Minibinder design against a Pseudovibrio tail assembly chaperone

The binder covers a mostly helical surface of the tail assembly chaperone from an unclassified Pseudovibrio, where nonpolar side chains lie among charged and polar ones. It is a 76-residue minibinder that presents mainly its second helix, with help from the preceding loop and its third strand. All structures and binding outcomes here are computed, and none is measured.

The target, possibly a single domain of the protein: MDNQSDKKTAQPEAAKDTGVIGKLKAYRAANQGDATFTLPQTQVIVEFPKFRKHGAWTQVLAMAKNKIAKAQILYICKVCTFDGEKLSEADWRTYIPMEDANELMGEIFGGSDEELEEDDEGNGSTAAA

The starting binder: HRRGRRYYFDLRVLDPDGRWQYLYLDLPASALSKFGADEDDDDDDVALEVYWYYWFYFRRRYGRNFKLYMYFSAAQ

In silico complex, binder last:
Amino acid sequence: MDNQSDKKTAQPEAAKDTGVIGKLKAYRAANQGDATFTLPQTQVIVEFPKFRKHGAWTQVLAMAKNKIAKAQILYICKVCTFDGEKLSEADWRTYIPMEDANELMGEIFGGSDEELEEDDEGNGSTAAA
Amino acid sequence: HRRGRRYYFDLRVLDPDGRWQYLYLDLPASALSKFGADEDDDDDDVALEVYWYYWFYFRRRYGRNFKLYMYFSAAQ
Repeated sequence: MDNQSDKKTAQPEAAKDTGVIGKLKAYRAANQGDATFTLPQTQVIVEFPKFRKHGAWTQVLAMAKNKIAKAQILYICKVCTFDGEKLSEADWRTYIPMEDANELMGEIFGGSDEELEEDDEGNGSTAAA
Repeated sequence: HRRGRRYYFDLRVLDPDGRWQYLYLDLPASALSKFGADEDDDDDDVALEVYWYYWFYFRRRYGRNFKLYMYFSAAQ
């Protein structure tokens, strides 16, 4: 007895994902999970997602009222764990020493991934001096 | 109480050749908008915005091989 299975599952949307959307979806699928980065001064192990959603950035930029460095620190606190724990912006500003902060900011925002800055997640927040 | 304040930033950069480069800024509050800060920000937030502005500026010029130090003060 069963129920109608005509829930009309229109499932086979995957076959429509050729072209640029297919390429973008394959990239995201290949970049699931977390990356790790060990801070050089404190040896804290930072984990953060390999795929960085644009919406997470725009949310923290709004929370920071468009102040770029504050938004960057809020983003780091939002997406990273530090030896498995979360830090607030205040904790980060108070307790992360300078070279660890520099290395993590460069790892998340700086061009260490210098592959292409034009994808949508490129964080166009950096400005030329 | 930030009206009329001057903001002083002493930036010291160790470049990839191991040489120190110096940049000294003496700015009125009206100049803070260049860094995305404004006169309503407290001094620590101004310093935060200026530091990271220049850190990324030098990161684009030198890549990974530099160090930036900034000393900040403000006075009327």

Each variant is built on the incumbent, the best design so far, and compared with it. Changes always refer to binder residues.

The first variant is A37->E + D44->E. Loop residue A37 grazes target K67, and D44, in the second helix, grazes target R93. The predicted hold on the target is neither tighter nor looser, so the starting design stays. E37 packs against target K67 and E44 remains marginal, while the binder shifts and its D38 loses a salt bridge to that lysine. The gain and loss may cancel.

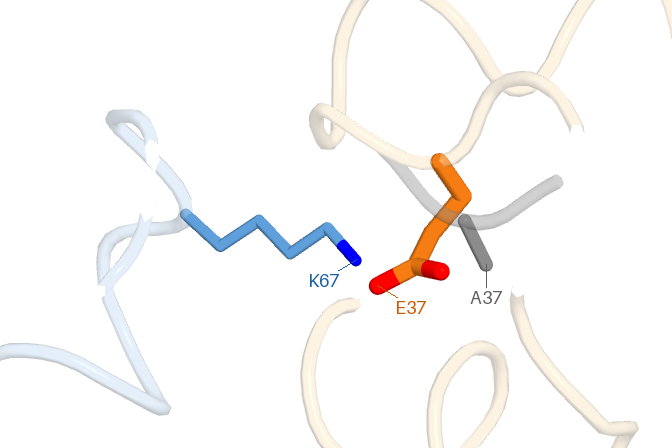
A37->E beside target K67, with the old side chain gray, the new one orange and target residues blue. In every panel, a dashed line is a polar contact in that particular model; the discussion ignores those that don't recur across predictions.

In G36->S + D38->N + D41->E + D44->H, loop residues D38 and D41 start out salt-bridged to target K67, while G36 and D44 lie at the fringe. Predicted binding trails the incumbent's by far, and no reliable pose emerges. Removing two negative charges near target K67 and R93 is a plausible cause.

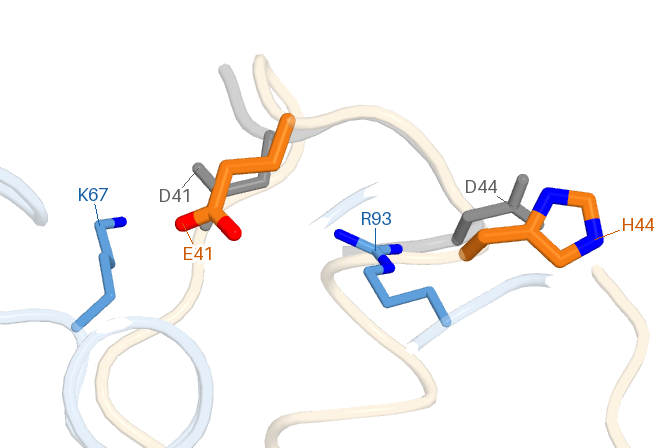
D44->H and D41->E laid onto the incumbent's pose, with target K67 and R93.

G4->R + W52->F alters a loop glycine with no steady contact and a helix tryptophan resting on target A69, A101, N102 and M105. The pair seems, in the model, to diminish affinity greatly. The binder shifts, R4 finds no partner, and F52 keeps the old contacts except A101. Phenylalanine may fill this site less well, though losing the glycine could also matter.

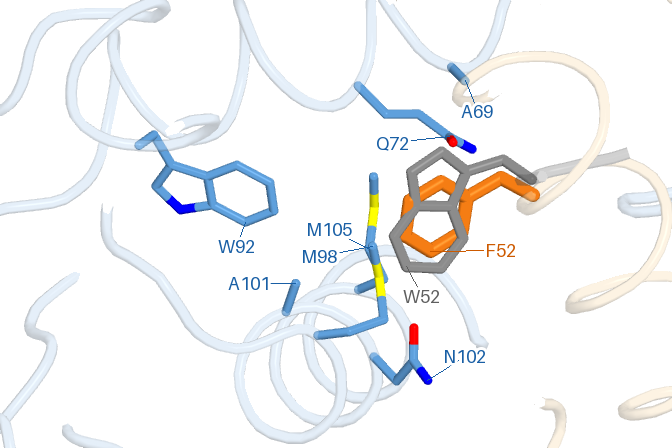
W52->F among target residues including A69, A101, N102 and M105.

Next is D41->Q + L48->E + E49->M + Y53->W. D41 pairs with target K67, L48 lies against target A69, K70 and I73, and E49 hydrogen-bonds to the target backbone from I68 to K70. Y53 has no steady contact. With the incumbent as baseline, predicted affinity falls steeply, and the pose is uncertain. A charge on a nonpolar patch and a methionine unable to replace the carboxylate's hydrogen bonds are both likely liabilities.

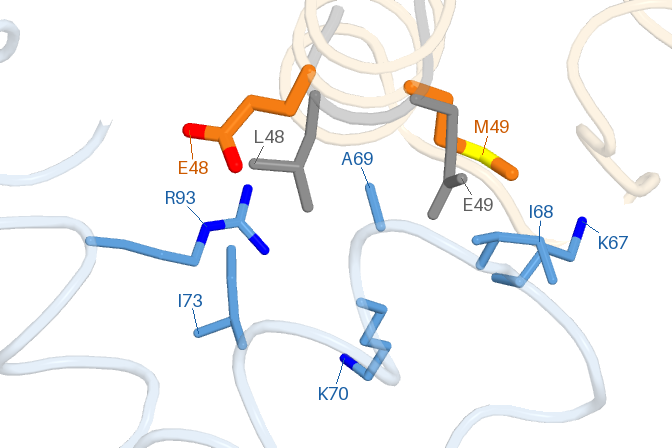
L48->E and E49->M laid onto the incumbent's pose, near target K67 to K70, I73 and R93.

D41->N + D44->H + R61->E + K67->R involves D41's bridge to target K67 and the bridge from the binder's own K67, on the third strand, to target E99. D44 is marginal and R61 has no steady partner. Computed binding strength shrinks drastically, with no dependable pose. Arginine preserves the strand's charge, so the neutralized aspartates are the more obvious suspects.

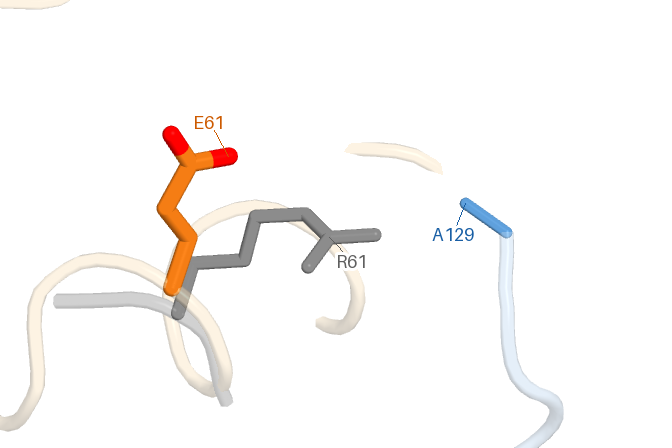
R61->E laid onto the incumbent's pose, with target A129.

D41->Q + L68->R replaces the same bridging aspartate and a strand leucine that just brushes target M98. The predicted hold is much looser, and the binder cannot be placed with confidence. Glutamine cannot form a salt bridge, and arginine may disturb the strand's packing within the binder.

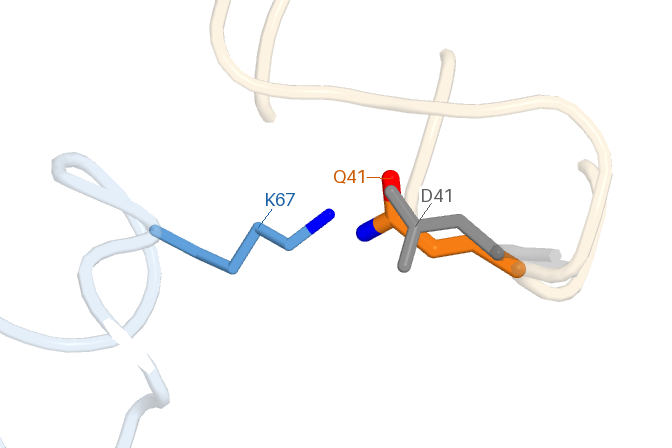
D41->Q laid onto the incumbent's pose, with target K67.

E49->A + F56->V shortens the glutamate that grips the target backbone and the phenylalanine lying on target M105 and F109. Modelled binding falls far behind the incumbent's, and no pose is trustworthy. Alanine offers no side-chain hydrogen bonds and valine has little reach, so the helix probably loses anchoring at both places.

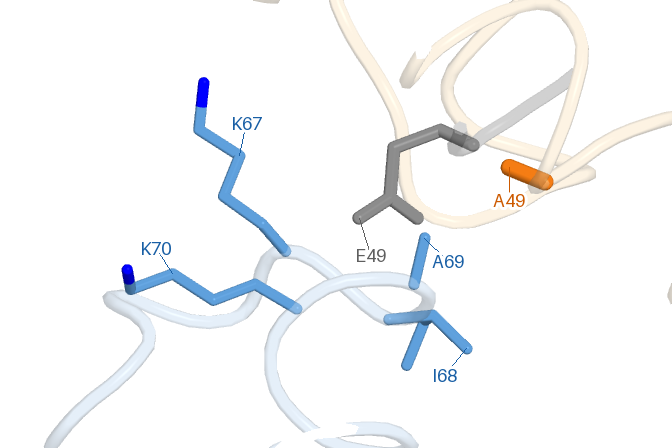
E49->A beside target K67, I68, A69 and K70.

D38->I + F56->W + R60->Q + L68->D alters D38's bridge to target K67, F56's nonpolar contact, the unengaged R60 and L68 beside target M98. The set is predicted to diminish affinity severely, leaving the placement unresolved. Tryptophan may be too bulky, and aspartate generally suits strands poorly, but these effects cannot be separated.

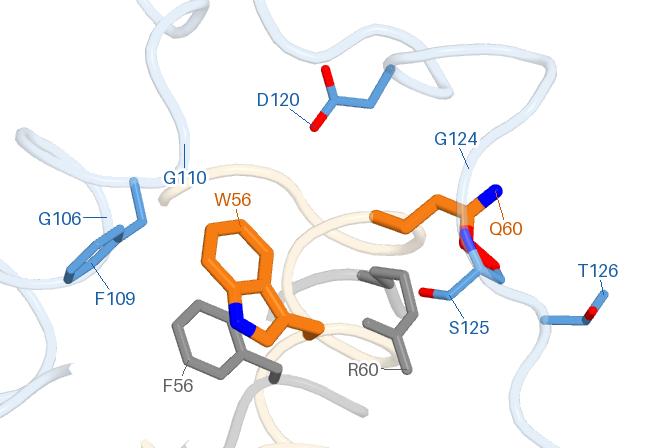
F56->W and R60->Q near target residues including G106, F109 and G110.

In G36->I + L48->V + E49->I + Y69->Q, the old residues are the glycine near target K67, the helix pair covering target A69, and the strand tyrosine resting on target M98. Against the incumbent, computed affinity is far lower, with no convincing pose. Isoleucine cannot make E49's hydrogen bonds, and two beta-branched residues together may weaken the helix.

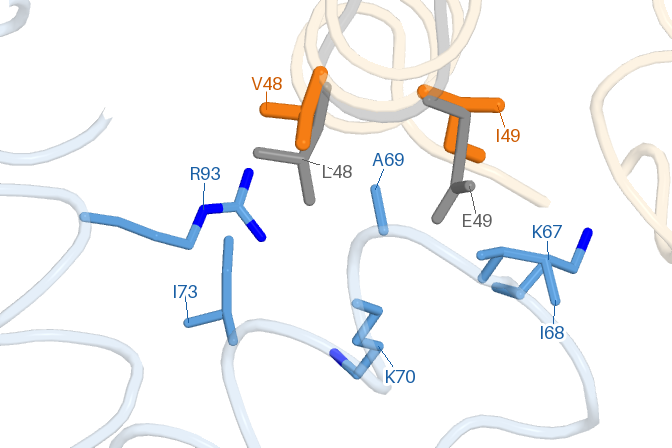
L48->V and E49->I laid onto the incumbent's pose, near target K67 to K70, I73 and R93.

R59->T + L68->R changes two peripheral residues, which skim target G106 and M98 respectively. The expected strength of binding drops sharply, and the pose is in doubt. Such slight contacts do not explain the loss. Every replacement of L68 accompanies a large decline, which may reflect a role in the binder's fold.

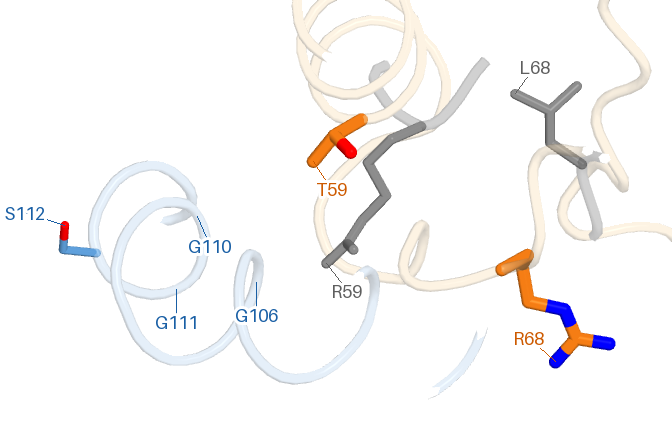
R59->T and L68->R, with target G106, G110, G111 and S112.

L48->M + Y53->K swaps the leucine on target A69, K70 and I73 and a tyrosine without a steady partner. The predicted hold is about the same, and the changes are not kept. In a shifted pose, M48 retains the leucine's contacts and reaches target R93, while K53 stays unpaired. A flexible nonpolar chain apparently serves at 48.

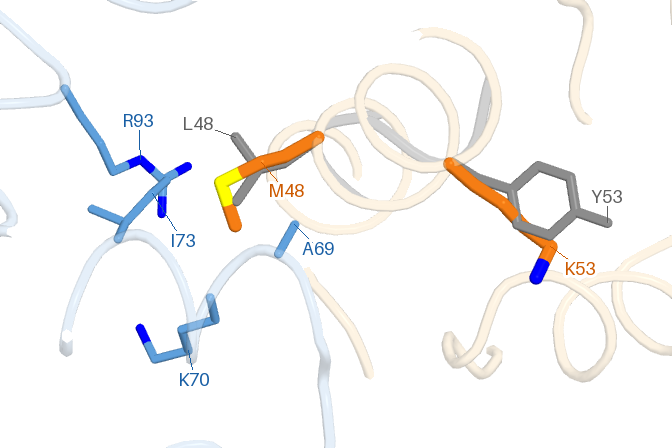
L48->M and Y53->K near target A69, K70, I73 and R93, with the old binder laid onto the new pose.

W52->Y + R61->K changes the tryptophan on target A69, A101, N102 and M105, along with an arginine that makes no steady contact. Predicted binding surpasses the incumbent's, and both changes are carried forward. The binder shifts, and Y52 packs against target A69, N102 and M105 while hydrogen-bonding to N102. Since K61 remains unengaged, a ring with a polar tip is the likelier explanation, though it is not tested alone.

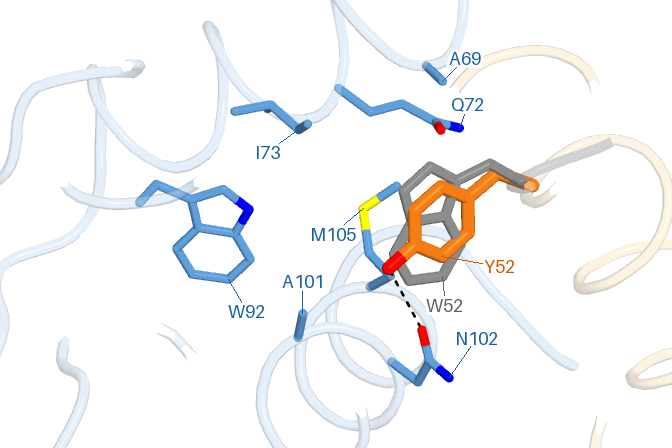
W52->Y among target residues including A69, A101, N102 and M105.

Y52->Q + W55->Y replaces that new tyrosine and the tryptophan lying over target N102 and G106. The pair appears to cut modelled affinity heavily, and no credible pose is found. Glutamine can hydrogen-bond but lacks a ring's broad face, suggesting that polarity alone is insufficient at 52. The change at 55 may contribute.

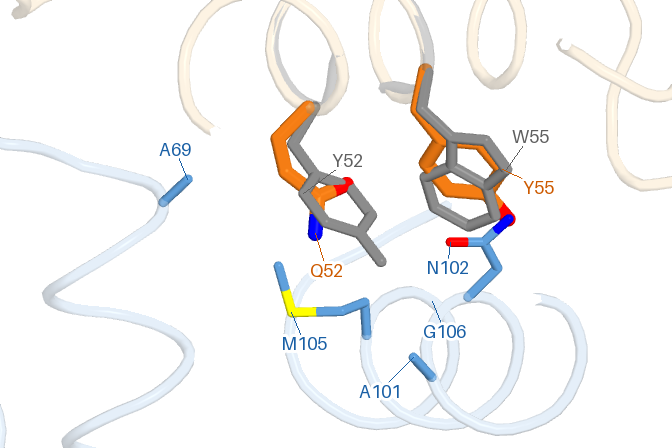
Y52->Q and W55->Y laid onto the incumbent's pose, near target A69, N102, M105 and G106.

D38->E + Y52->F lengthens an aspartate bridged to target K67 and removes the hydroxyl from the tyrosine bonded to target N102. Relative to the incumbent, predicted affinity is greatly reduced, and the pose is unreliable. Both F52 variants fare badly, whereas tryptophan and tyrosine can each donate a hydrogen bond. That hints at a need for a polar group on the ring, although only tyrosine shows the bond.

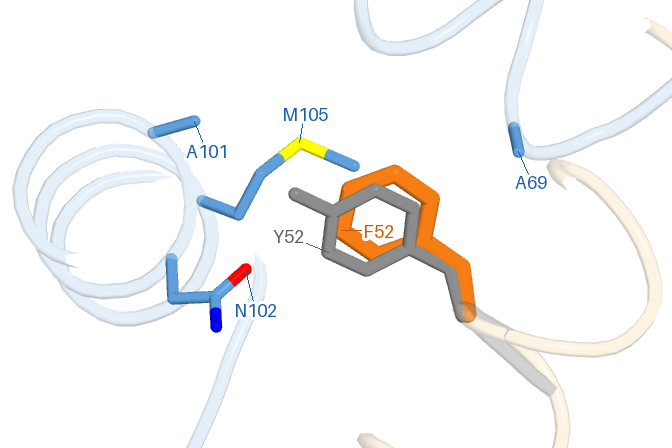
Y52->F laid onto the incumbent's pose, with target A69, A101, N102 and M105.

A37->R + L48->F + R59->M + Y69->A alters the packing of L48 on target A69 and I73 and of Y69 on target M98. A37 grazes target K67, and R59 grazes target E103 and G106. Computed binding weakens greatly. In a shifted pose, F48 adds target R93, M59 meets target G110, and binder R64 gains target G106 and E107. However, R37 and A69 of the binder have no steady partners, D38 loses its bridge, and Y52 stops packing on target N102. Uncovering target M98 and putting a positive charge near target K67 may outweigh the gains.

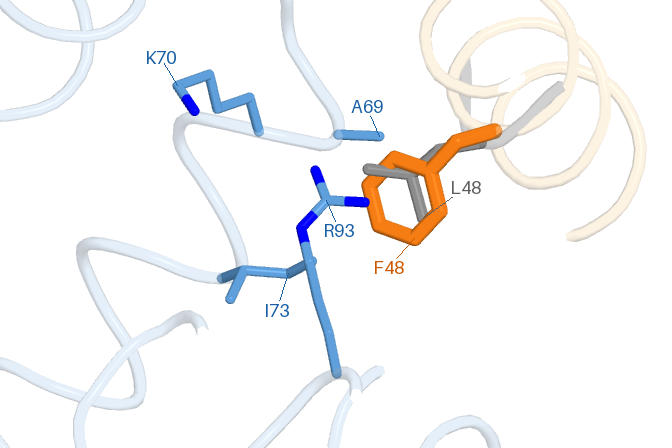
L48->F beside target A69, K70, I73 and R93.

L48->V + Y69->F trims the residues that cover target A69 and I73 and target M98, respectively. The predicted hold is looser. The binder shifts, and F69 still meets target M98, but V48 reaches only target A69. Valine is probably too short here, though the missing tyrosine hydroxyl could also count.

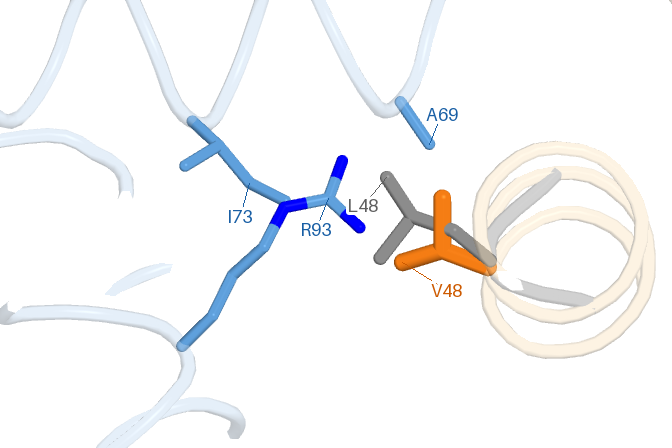
L48->V near target A69, I73 and R93, with the old binder laid onto the new pose.

In K34->R + A37->V + Y53->K + W55->F, neither K34, in the first helix, nor Y53 begins with a steady contact. A37 grazes target K67, and W55 covers target N102 and G106. Modelled binding exceeds the incumbent's, and all four changes are kept. R34 bridges to target D120 and K53 to target E121, while V37 packs on target K67 and F55 on target N102. As the pose shifts, binder D45 gains target K67 and K70 and L48 regains K70, but D38's bridge and Y52's packing on target N102 disappear. Engaging the acidic loop plausibly helps, yet K53 found no partner in its earlier variant, so its value seems to depend on context.

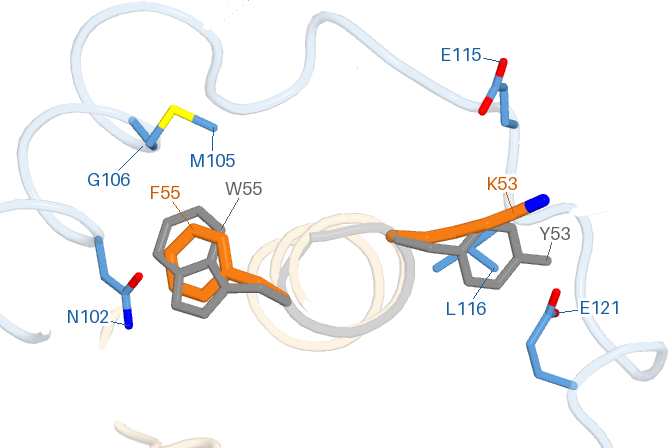
Y53->K and W55->F near target residues including N102, G106 and E121, with the old binder laid onto the new pose.

R34->Q + F56->Y changes the arginine paired with target D120 and the ring on target M105, F109 and G110. The pair is predicted to diminish affinity. Q34 has no steady contact, and Y56 keeps target F109 and G110 but trades M105 for packing and a hydrogen bond with target Q72. That bond apparently fails to repay the lost salt bridge and nonpolar contact.

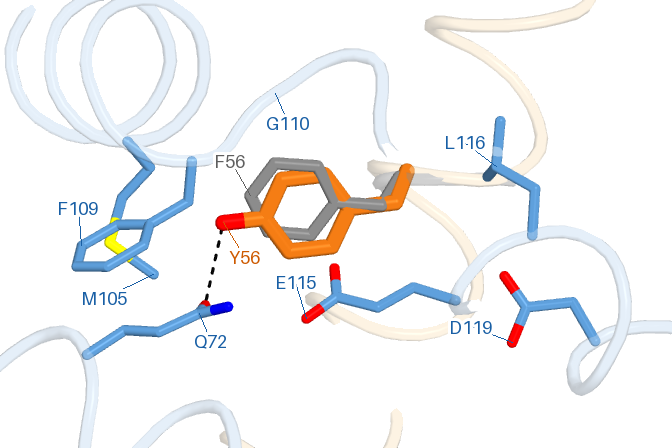
F56->Y among target residues including Q72, M105, F109 and G110.

The best design overall carries K34->R + A37->V + W52->Y + Y53->K + W55->F + R61->K. It is predicted to bind better than the start, with a confidently modelled interface.

Its sequence: HRRGRRYYFDLRVLDPDGRWQYLYLDLPASALSRFGVDEDDDDDDVALEVYYKYFFYFRRKYGRNFKLYMYFSAAQ

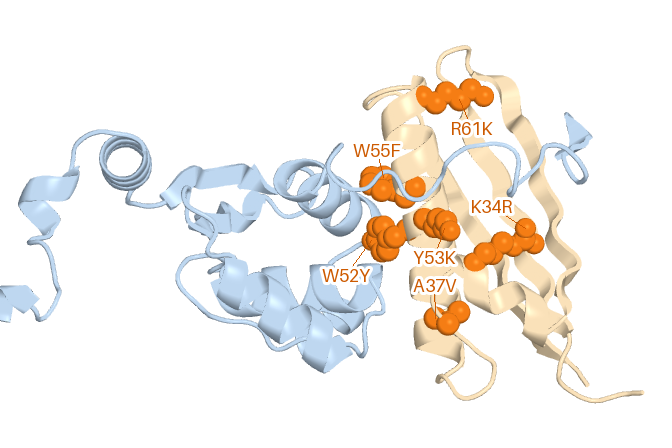
The whole final complex, with the target pale blue, the binder pale orange and side chains that differ from the start as orange spheres.

The predictions favor a helix with a nonpolar and aromatic center, though no variant isolates a single change. Binder position 48 suits leucine or methionine against target A69 and I73. Position 52 does best with tyrosine, covering target A69 and M105 and hydrogen-bonding to N102, which binder Y51 and F55 also touch. Phenylalanine at 56 covers target M105 and F109, and tyrosine at 69 covers target M98.

Around this center, the models favor complementary charge. Binder D41 and D45 meet target K67, K70 and R93, and E49 holds the target backbone from I68 to K70, while D38's bridge appears dispensable. On the target's acidic side, binder R34 pairs with D120, K53 with E121, R59 and R64 with the E103 and E107 patch, and the binder's K67 with E99. The predictions argue against replacing binder D41, E49, F56 or L68, shortening or charging position 48, placing phenylalanine or glutamine at 52, and removing the ring at 69.